# A nanobody against a DUF7344 domain from Natrialbaceae

The target is a DUF7344 domain-containing protein from Natrialbaceae, a family of salt-loving archaea. The sequence shown may be just one domain of it.

Target sequence: MNANPHAEKCDELLQLLCHRHRRQILRFLDTQPTNTATVDELVEHVDSQSGETSLSTEMHHVHLPKLADSGLIEWDSRSETVRYYPEPLCQDMLRTLRSHNAQSTSV

The binder is a nanobody of 126 residues, with binding loops CDR1, CDR2 and CDR3. Numbering runs sequentially along each chain and follows no antibody scheme.

Starting binder: QVQLQESGGGLVMTGGSLRLSCAVSGRTSSLRAVAWFRQAPGKEREFVSGMLLRFGFTYSADSVKDRFTISRDKTKNTVYLQMNSLKPEDTAVYYCAAGELLRSIIEGDDSGLVYWGQGTQVTVSS

The two are predicted to dock like this:
């Protein structure tokens, strides 16, 4: 598996970014000072965007673990803070997906 | 039991390029991140660019992100810093560092498993 590290990175990012709540988490972190936020801030932001009521459980058990296991975020369970490292390909993918979402809602 | 060895530094004219190498050896299975730092005379050491090794995610300081690129040759266990469009203010000793968390390497306060090389001098003349 040493022949195409770019393909492995792309595959992992696609898997991480396929869920809209993970995209919302990363977009919010990107707007924060030092790309850092508490888990409570993340839940509040994503809840306000989606209108879903059980998102905190899904956040803690599915989304944050997936993002942290990949290394794209680092999650400190003591302080309950999360930090995002703006990866260039990830940023490009998020930008592209935001443009298509805007088109579908406005057009 | 991790050893880091930088190489590739030297004297270069303004506008030139250099590629630094960080050879990583020893018991590397716990390492998840490698980063480059630099320290100019009279200044504190500052973060330049870093890589999360599992999937090659990268992050660079704003001051260099358009000019410097971190990359990796997994078969040689080596991380590179390609430095283009060099300026006199890039003159510094460049260090590689490795550890379990990129956050720990960048912030320096979560001390457990951060390893440092001895550094390589880069001098950019006008």
């Amino acid at each position: 598996m040493n022949a195409n590290p770019h393909a492995e990175k792309c595959d992992e990012l696609l898997q991480l970014l396929c869920h809209r709540h993970r995209r919302q988490i990363l977009r919010f972190l990107d707007t924060q000072p030092t790309n850092t936020a508490t888990v409570d801030e993340l839940v509040e932001h994503v809840d306000s965007q989606s209108g879903e009521t059980s998102l905190s459980t899904e956040m803690h058990h599915v989304h944050l673990p997936k993002l942290a296991d990949s290394g794209l975020i680092e999650w400190d369970s003591r302080s309950e803070t999360v930090r995002y490292y703006p990866e260039p390909l990830c940023q490009d993918m998020l930008r592209t997906l935001r443009s298509h979402n805007a088109q579908s809602t406005s057009v | 039991q991790v050893q880091l060895q930088e190489s590739g530094g030297g004297l270069v004219m303004t506008g030139g390029s250099l590629r630094l190498s960080c050879a990583v050896s020893g018991r590397t299975s716990s390492l998840r991140a490698v980063a480059w730092f630099r320290q100019a005379p009279g200044k504190e050491r500052e973060f330049v660019s870093g890589m999360l090794l599992r999937f090659g995610f990268t992050y660079s300081a704003d001051s260099v992100k358009d000019r410097f690129t971190i990359s990796r040759d997994k078969t040689k266990n080596t991380v590179y810093l390609q430095m283009n469009s060099l300026k006199p203010e890039d003159t510094a000793v460049y260090y590689c560092a490795a550890g379990e968390l990129l956050r720990s390497i960048i912030e320096g306060d979560d001390s457990g498993l951060v390893y440092w090389g001895q550094g390589t001098q880069v001098t950019v003349s006008s």

The target's site includes helical residues (Glu8, Lys9, Glu12, Leu13, Leu16, Asp69, Ser70, Pro88), strand residues (Glu74, Asp76, Thr81, Arg83) and loop residues (Gly71, Leu72, Tyr85, Pro86, Glu87).

Nothing here is measured: every structure and every effect on binding is computed. All mutations are in the binder, and each variant is built on and compared with the current lead, the best design up to that point. The first lead is the starting binder, which has no reliable placement on the target.

## Side chains across the three loops

Does p.Leu52Arg weaken the predicted interaction with the target? Leu52 lies in CDR2 and has no assignable contacts.

Result: Yes, the modelled interaction weakens. The binder still has no dependable pose, so contacts cannot explain the change.

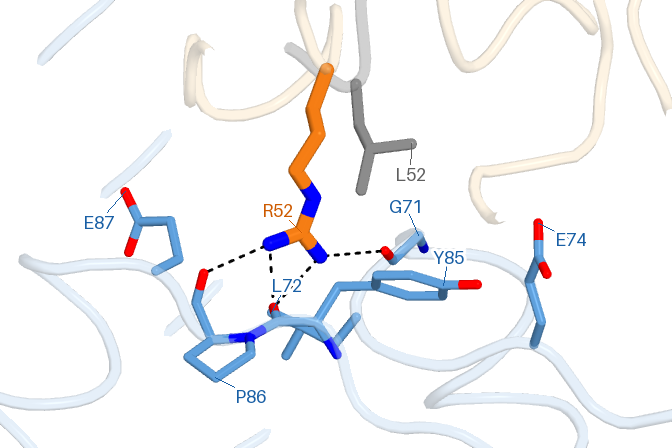
Close-up of p.Leu52Arg with target Gly71, Glu74 and Tyr85, showing the old side chain in gray, the new one in orange and target residues in blue. The close-ups each come from a single predicted structure, whose polar contacts are dashed; the text goes by what most predictions agree on, which may be fewer bonds.

Is p.Arg32Ala + p.Leu101Arg + p.Arg103Val expected to bind less well than the current lead? Arg32 is in CDR1 and the other two are in CDR3, all without known partners.

Result: Yes, it is expected to bind less well. The placement remains uncertain, and no single mutation can be blamed.

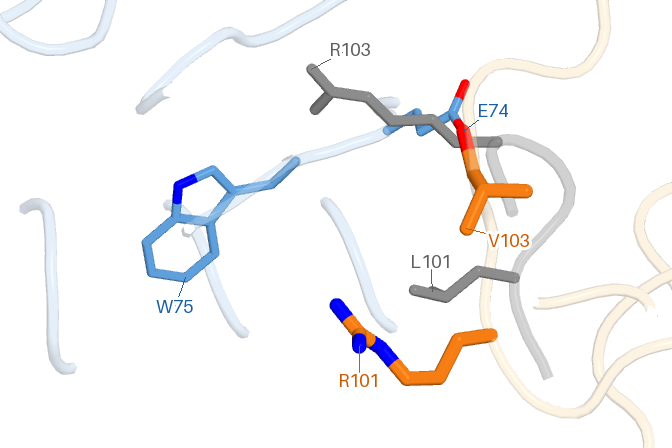
Close-up of p.Leu101Arg and p.Arg103Val with target Glu74 and Trp75, the old binder overlaid on the new pose.

True or false: p.Phe55Ser is predicted to bind less tightly than the current lead. The partners of this CDR2 ring are undefined.

Result: True, predicted binding is looser. Serine offers far less nonpolar surface, which may matter, but there is no trustworthy pose in which to check.

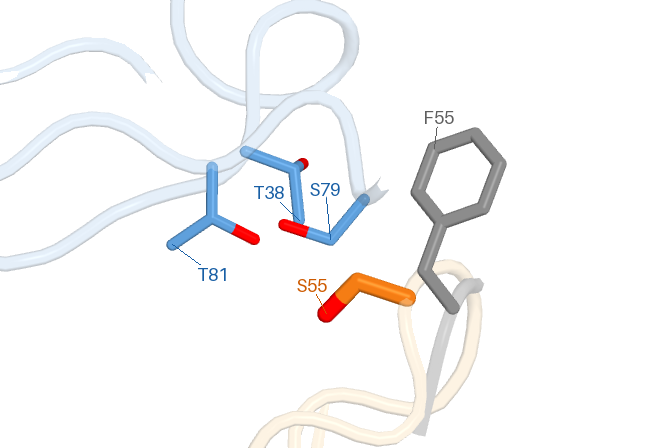
Close-up of p.Phe55Ser with target Thr38, Ser79 and Thr81, the old binder overlaid on the new pose.

Is p.Arg103Ser predicted to strengthen or weaken binding? It shortens a CDR3 side chain whose contacts are unknown.

Result: It is predicted to weaken it, and the pose stays unresolved. Giving up a positive charge could be costly at such an acidic site. The starting binder remains the lead.

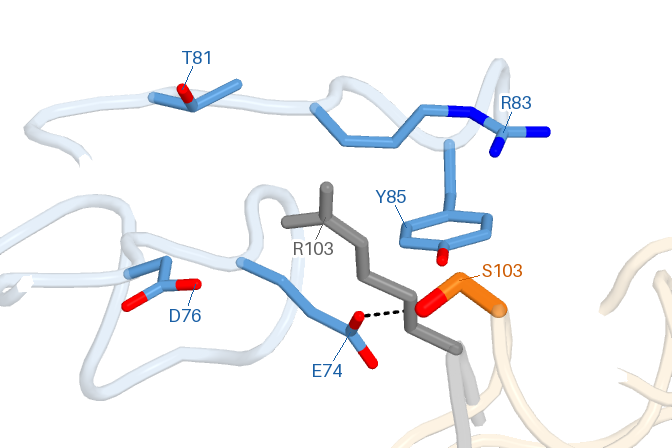
Close-up of p.Arg103Ser with target Glu74, Asp76 and Tyr85.

## Where CDR3 and CDR2 face the target

Does p.Glu107Asp lose predicted affinity? Glu107, in CDR3, has no established partner, and aspartate keeps its charge on a side chain one carbon shorter.

Result: No, it gains a great deal of predicted affinity and becomes the lead. The binder now takes a defined pose, with Asp107 forming a salt bridge to target Arg83. The shorter, less flexible side chain may hold its charge at a better distance from that arginine.

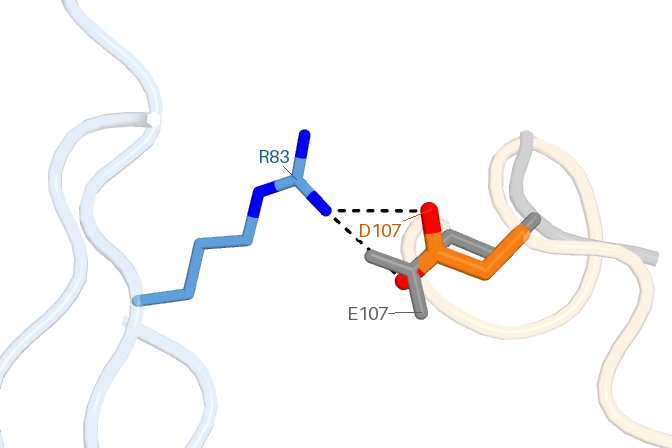
Close-up of p.Glu107Asp with target Arg83.

Does p.Leu52Arg + p.Arg54Lys + p.Leu101Arg weaken the modelled interaction? In the current lead, Leu52 rests on target Gly71, Arg54 of CDR2 hydrogen-bonds to the backbone of target Asp69, and Leu101 lies against target Glu74.

Result: No, the modelled interaction tightens, and all three mutations carry forward. Arg52 stays on Gly71 and adds hydrogen bonds to the backbones of Gly71 and Tyr85. Lys54 keeps the Asp69 backbone bond and adds a salt bridge to that residue, while Arg101 still lies against Glu74. Binder Arg103 and Ile106 also settle against target Asp76 and Tyr85, respectively.

Extra positive charge and hydrogen-bond donors plausibly suit this acidic surface, but the credit cannot be divided. Arg52 alone fares worse in the starting binder, so any benefit it brings seems to depend on context.

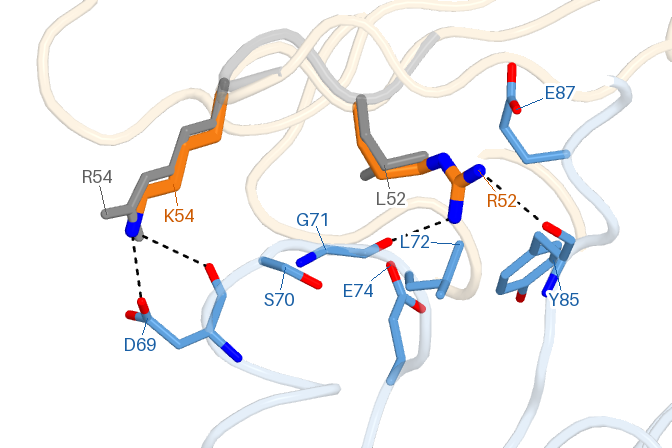
Close-up of p.Leu52Arg and p.Arg54Lys with target Asp69, Gly71 and Tyr85.

Is p.Ile106Met expected to bind less well than the current lead? Ile106, in CDR3, sits against the ring of target Tyr85.

Result: Yes, it is expected to bind much less well. Methionine still reaches Tyr85, but binder Lys54 trades its backbone bond to target Asp69 for simple packing. Binder Tyr59 leaves target Pro86, and Arg103 stops packing against target Asp76. The stiffer, branched isoleucine may help seat both loops.

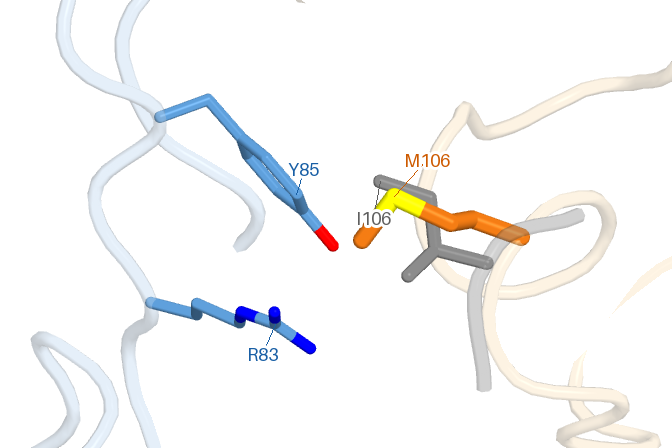
Close-up of p.Ile106Met with target Arg83 and Tyr85.

True or false: p.Phe55Leu is predicted to bind less tightly than the current lead. Phe55 now lies across target Glu12 and Ser70.

Result: True, predicted binding is looser. Leucine touches the same pair, and new hydrogen bonds run from binder Arg32 to the backbones of target Ala68 and Asp69, and from Arg52 to that of target Pro86. However, Lys54 loses its backbone bond to Asp69, binder Phe57 leaves Ser70, and Tyr59 leaves target Tyr85. The flat ring may position its CDR2 neighbours better than leucine can.

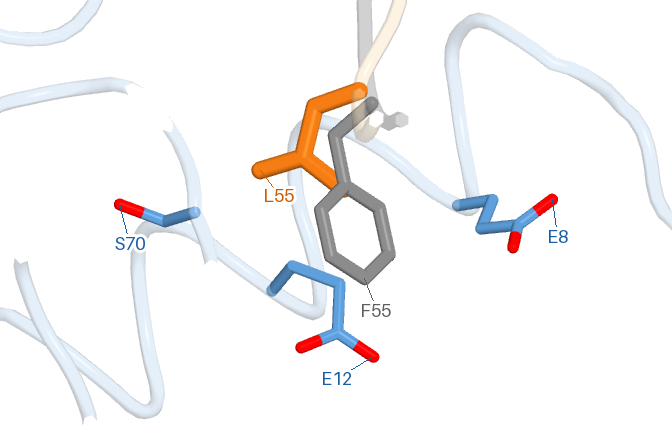
Close-up of p.Phe55Leu with target Glu8, Glu12 and Ser70.

Is p.Arg103Glu predicted to strengthen or weaken binding? Arg103 makes backbone hydrogen bonds with target Glu74 and Tyr85, presses against Glu74 and Asp76, and forms a salt bridge with Asp76.

Result: It is predicted to weaken it greatly, and the binder no longer docks reliably. A negative charge beside two target carboxylates probably replaces attraction with repulsion.

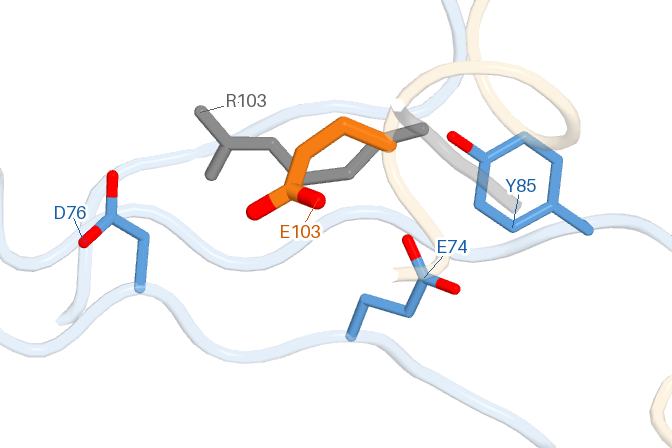
Close-up of p.Arg103Glu with target Glu74, Asp76 and Tyr85.

Does p.Ser111Asn lose predicted affinity? Ser111, in CDR3, makes no lasting contact with the target.

Result: No, it gains predicted affinity and becomes the lead. Asn111 makes no lasting contact either, while the Lys54 salt bridge to target Asp69 and the packing of Arg103 against target Asp76 both disappear. The contacts do not explain the gain.

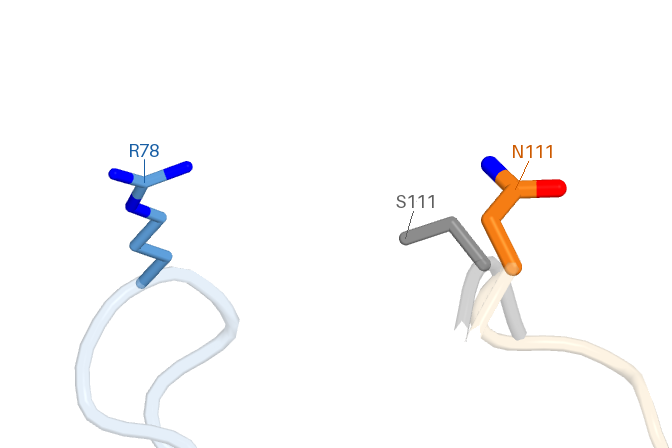
Close-up of p.Ser111Asn with target Arg78.

## The CDR2 turn and the CDR3 flank

Does p.Gly56Glu weaken the modelled interaction? Gly56, between the two CDR2 phenylalanines, only grazes target Lys9.

Result: No, the modelled interaction is essentially unaffected, and the lead keeps glycine. Glu56 rests on target Pro5 and makes a backbone hydrogen bond with Lys9, and the Lys54 salt bridge to target Asp69 returns. These additions may be offset by the loss of glycine's backbone freedom.

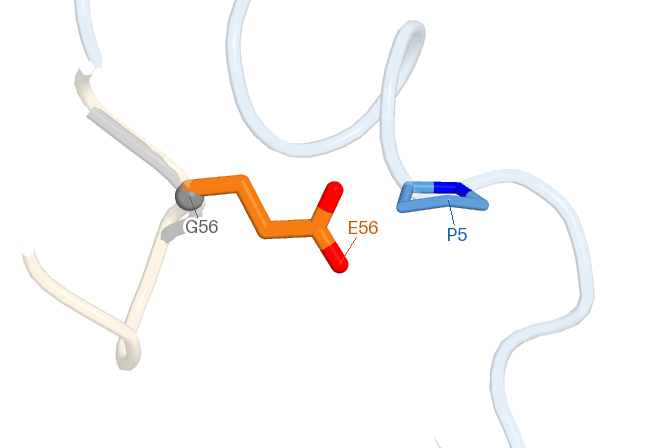
Close-up of p.Gly56Glu with target Pro5.

Is p.Gly56Leu + p.Tyr59Trp + p.Arg103Leu expected to bind less well than the current lead? Gly56 brushes target Lys9, and Tyr59 of CDR2 covers target Tyr85 and Pro86. Arg103 has a backbone hydrogen bond with target Glu74 and a salt bridge with Asp76.

Result: Yes, it is expected to bind far less well, with no dependable pose. Leucine cannot make the salt bridge, a likely cost given the other replacements of Arg103, but the bulkier CDR2 residues could also contribute.

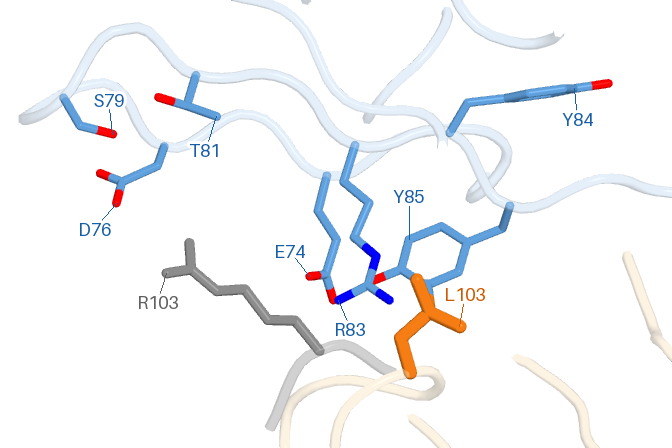
Close-up of p.Arg103Leu with target Glu74, Asp76 and Tyr85.

True or false: p.Phe55Tyr + p.Tyr59Trp + p.Asp107Trp is predicted to bind less tightly than the current lead. Phe55 contacts target Glu12 and Ser70, Tyr59 contacts target Tyr85 and Pro86, and Asp107 pairs with target Arg83.

Result: True, predicted binding is much looser, and the placement becomes uncertain. Tryptophan cannot supply the charge that pairs with Arg83, though the two enlarged CDR2 rings may share the blame.

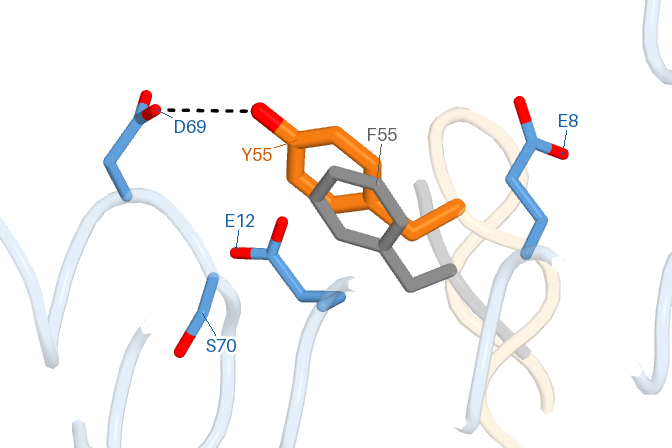
Close-up of p.Phe55Tyr with target Glu8, Glu12, Asp69 and Ser70.

Is p.Phe55Tyr + p.Phe57Leu + p.Arg101Phe predicted to strengthen or weaken binding? Phe55 lies on target Glu12 and Ser70, and Arg101 on target Glu74. Phe57 nestles among target Lys9, Leu13, Ser70, Gly71, Leu72 and Glu87.

Result: It is predicted to weaken it greatly. Tyr55 and Phe101 keep the same partners, but Leu57 no longer reaches Ser70 or Gly71. The binder shifts, breaking the Lys54 backbone bond to target Asp69 and the Arg103 salt bridge to target Asp76. An underfilled pocket is one plausible cause and the lost charge beside Glu74 another, but neither is tested separately.

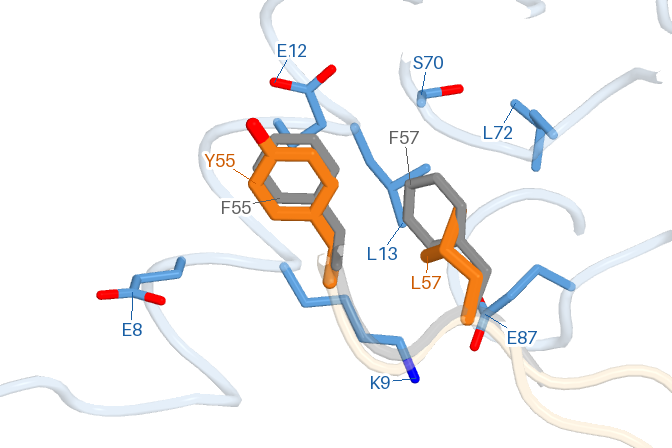
Close-up of p.Phe57Leu and p.Phe55Tyr with target Lys9, Glu12, Leu13, Ser70 and Leu72.

Does p.Asp107Arg lose predicted affinity? It reverses the charge of the residue that forms the salt bridge with target Arg83.

Result: Yes, much predicted affinity is lost. Arg107 finds no stable partner, probably because Arg83 repels it. The binder moves, giving up the Arg52 and Lys54 bonds to the backbones of target Tyr85 and Asp69, along with the Arg103 salt bridge to target Asp76.

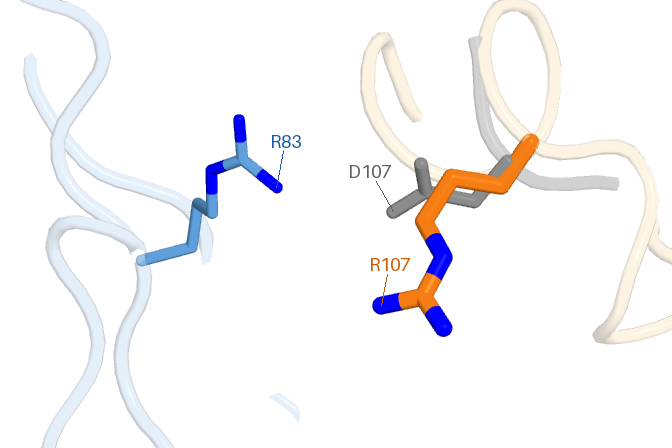
Close-up of p.Asp107Arg with target Arg83.

Does p.Gly56Ala weaken the modelled interaction? It adds a methyl group where glycine just skims target Lys9.

Result: Yes, the modelled interaction weakens sharply. Ala56 makes only glancing contact with target Lys9 and Glu12, and binder Arg103 loses its salt bridge to target Asp76. Size alone cannot be the reason, since the larger glutamate is tolerated. Alanine may restrict the loop without adding compensating contacts, but the local contacts do not account for so large a drop.

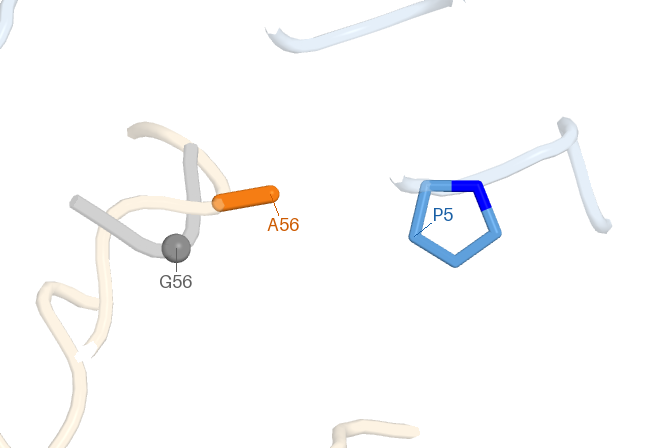
Close-up of p.Gly56Ala with target Pro5.

## The whole interface

The best design carries p.Leu52Arg + p.Arg54Lys + p.Leu101Arg + p.Glu107Asp + p.Ser111Asn. It is predicted to bind far better than the starting binder, and its interface is modelled with confidence.

Final binder: QVQLQESGGGLVMTGGSLRLSCAVSGRTSSLRAVAWFRQAPGKEREFVSGMRLKFGFTYSADSVKDRFTISRDKTKNTVYLQMNSLKPEDTAVYYCAAGERLRSIIDGDDNGLVYWGQGTQVTVSS

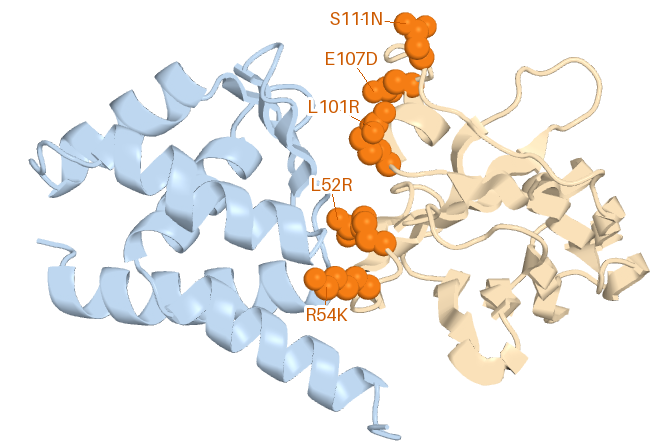
The final complex, with the target in pale blue, the binder in pale orange and the side chains that differ from the start as orange spheres.

In CDR3, the predictions favor a short acid at 107 facing target Arg83, and arginine at 103 facing target Asp76. Leu102 and Arg103 make backbone hydrogen bonds with target Glu74, and Arg101 lies against it. Leu102 and the branched Ile106 supply nonpolar contact with target Tyr85. Asn111 is favored for reasons the contacts do not reveal.

In CDR2, the predictions favor Arg52 and Lys54, tested as a set with Arg101, as donors to the backbones of target Gly71, Tyr85 and Asp69. Rings provide the packing: Phe55 on target Glu12 and Ser70, Phe57 in the pocket by target Leu13 and Leu72, and Tyr59 on target Tyr85 and Pro86. Positions 57 and 59 change only in combinations, so their requirements are less certain. Position 56 accepts glycine or glutamate.

The predictions argue against reversing the charge at 103 or 107, a neutral residue at 103, a smaller side chain at 55, methionine at 106 and alanine at 56. Even a swap that keeps its own contacts can disturb those of the other loop, so each needs judging across the whole interface.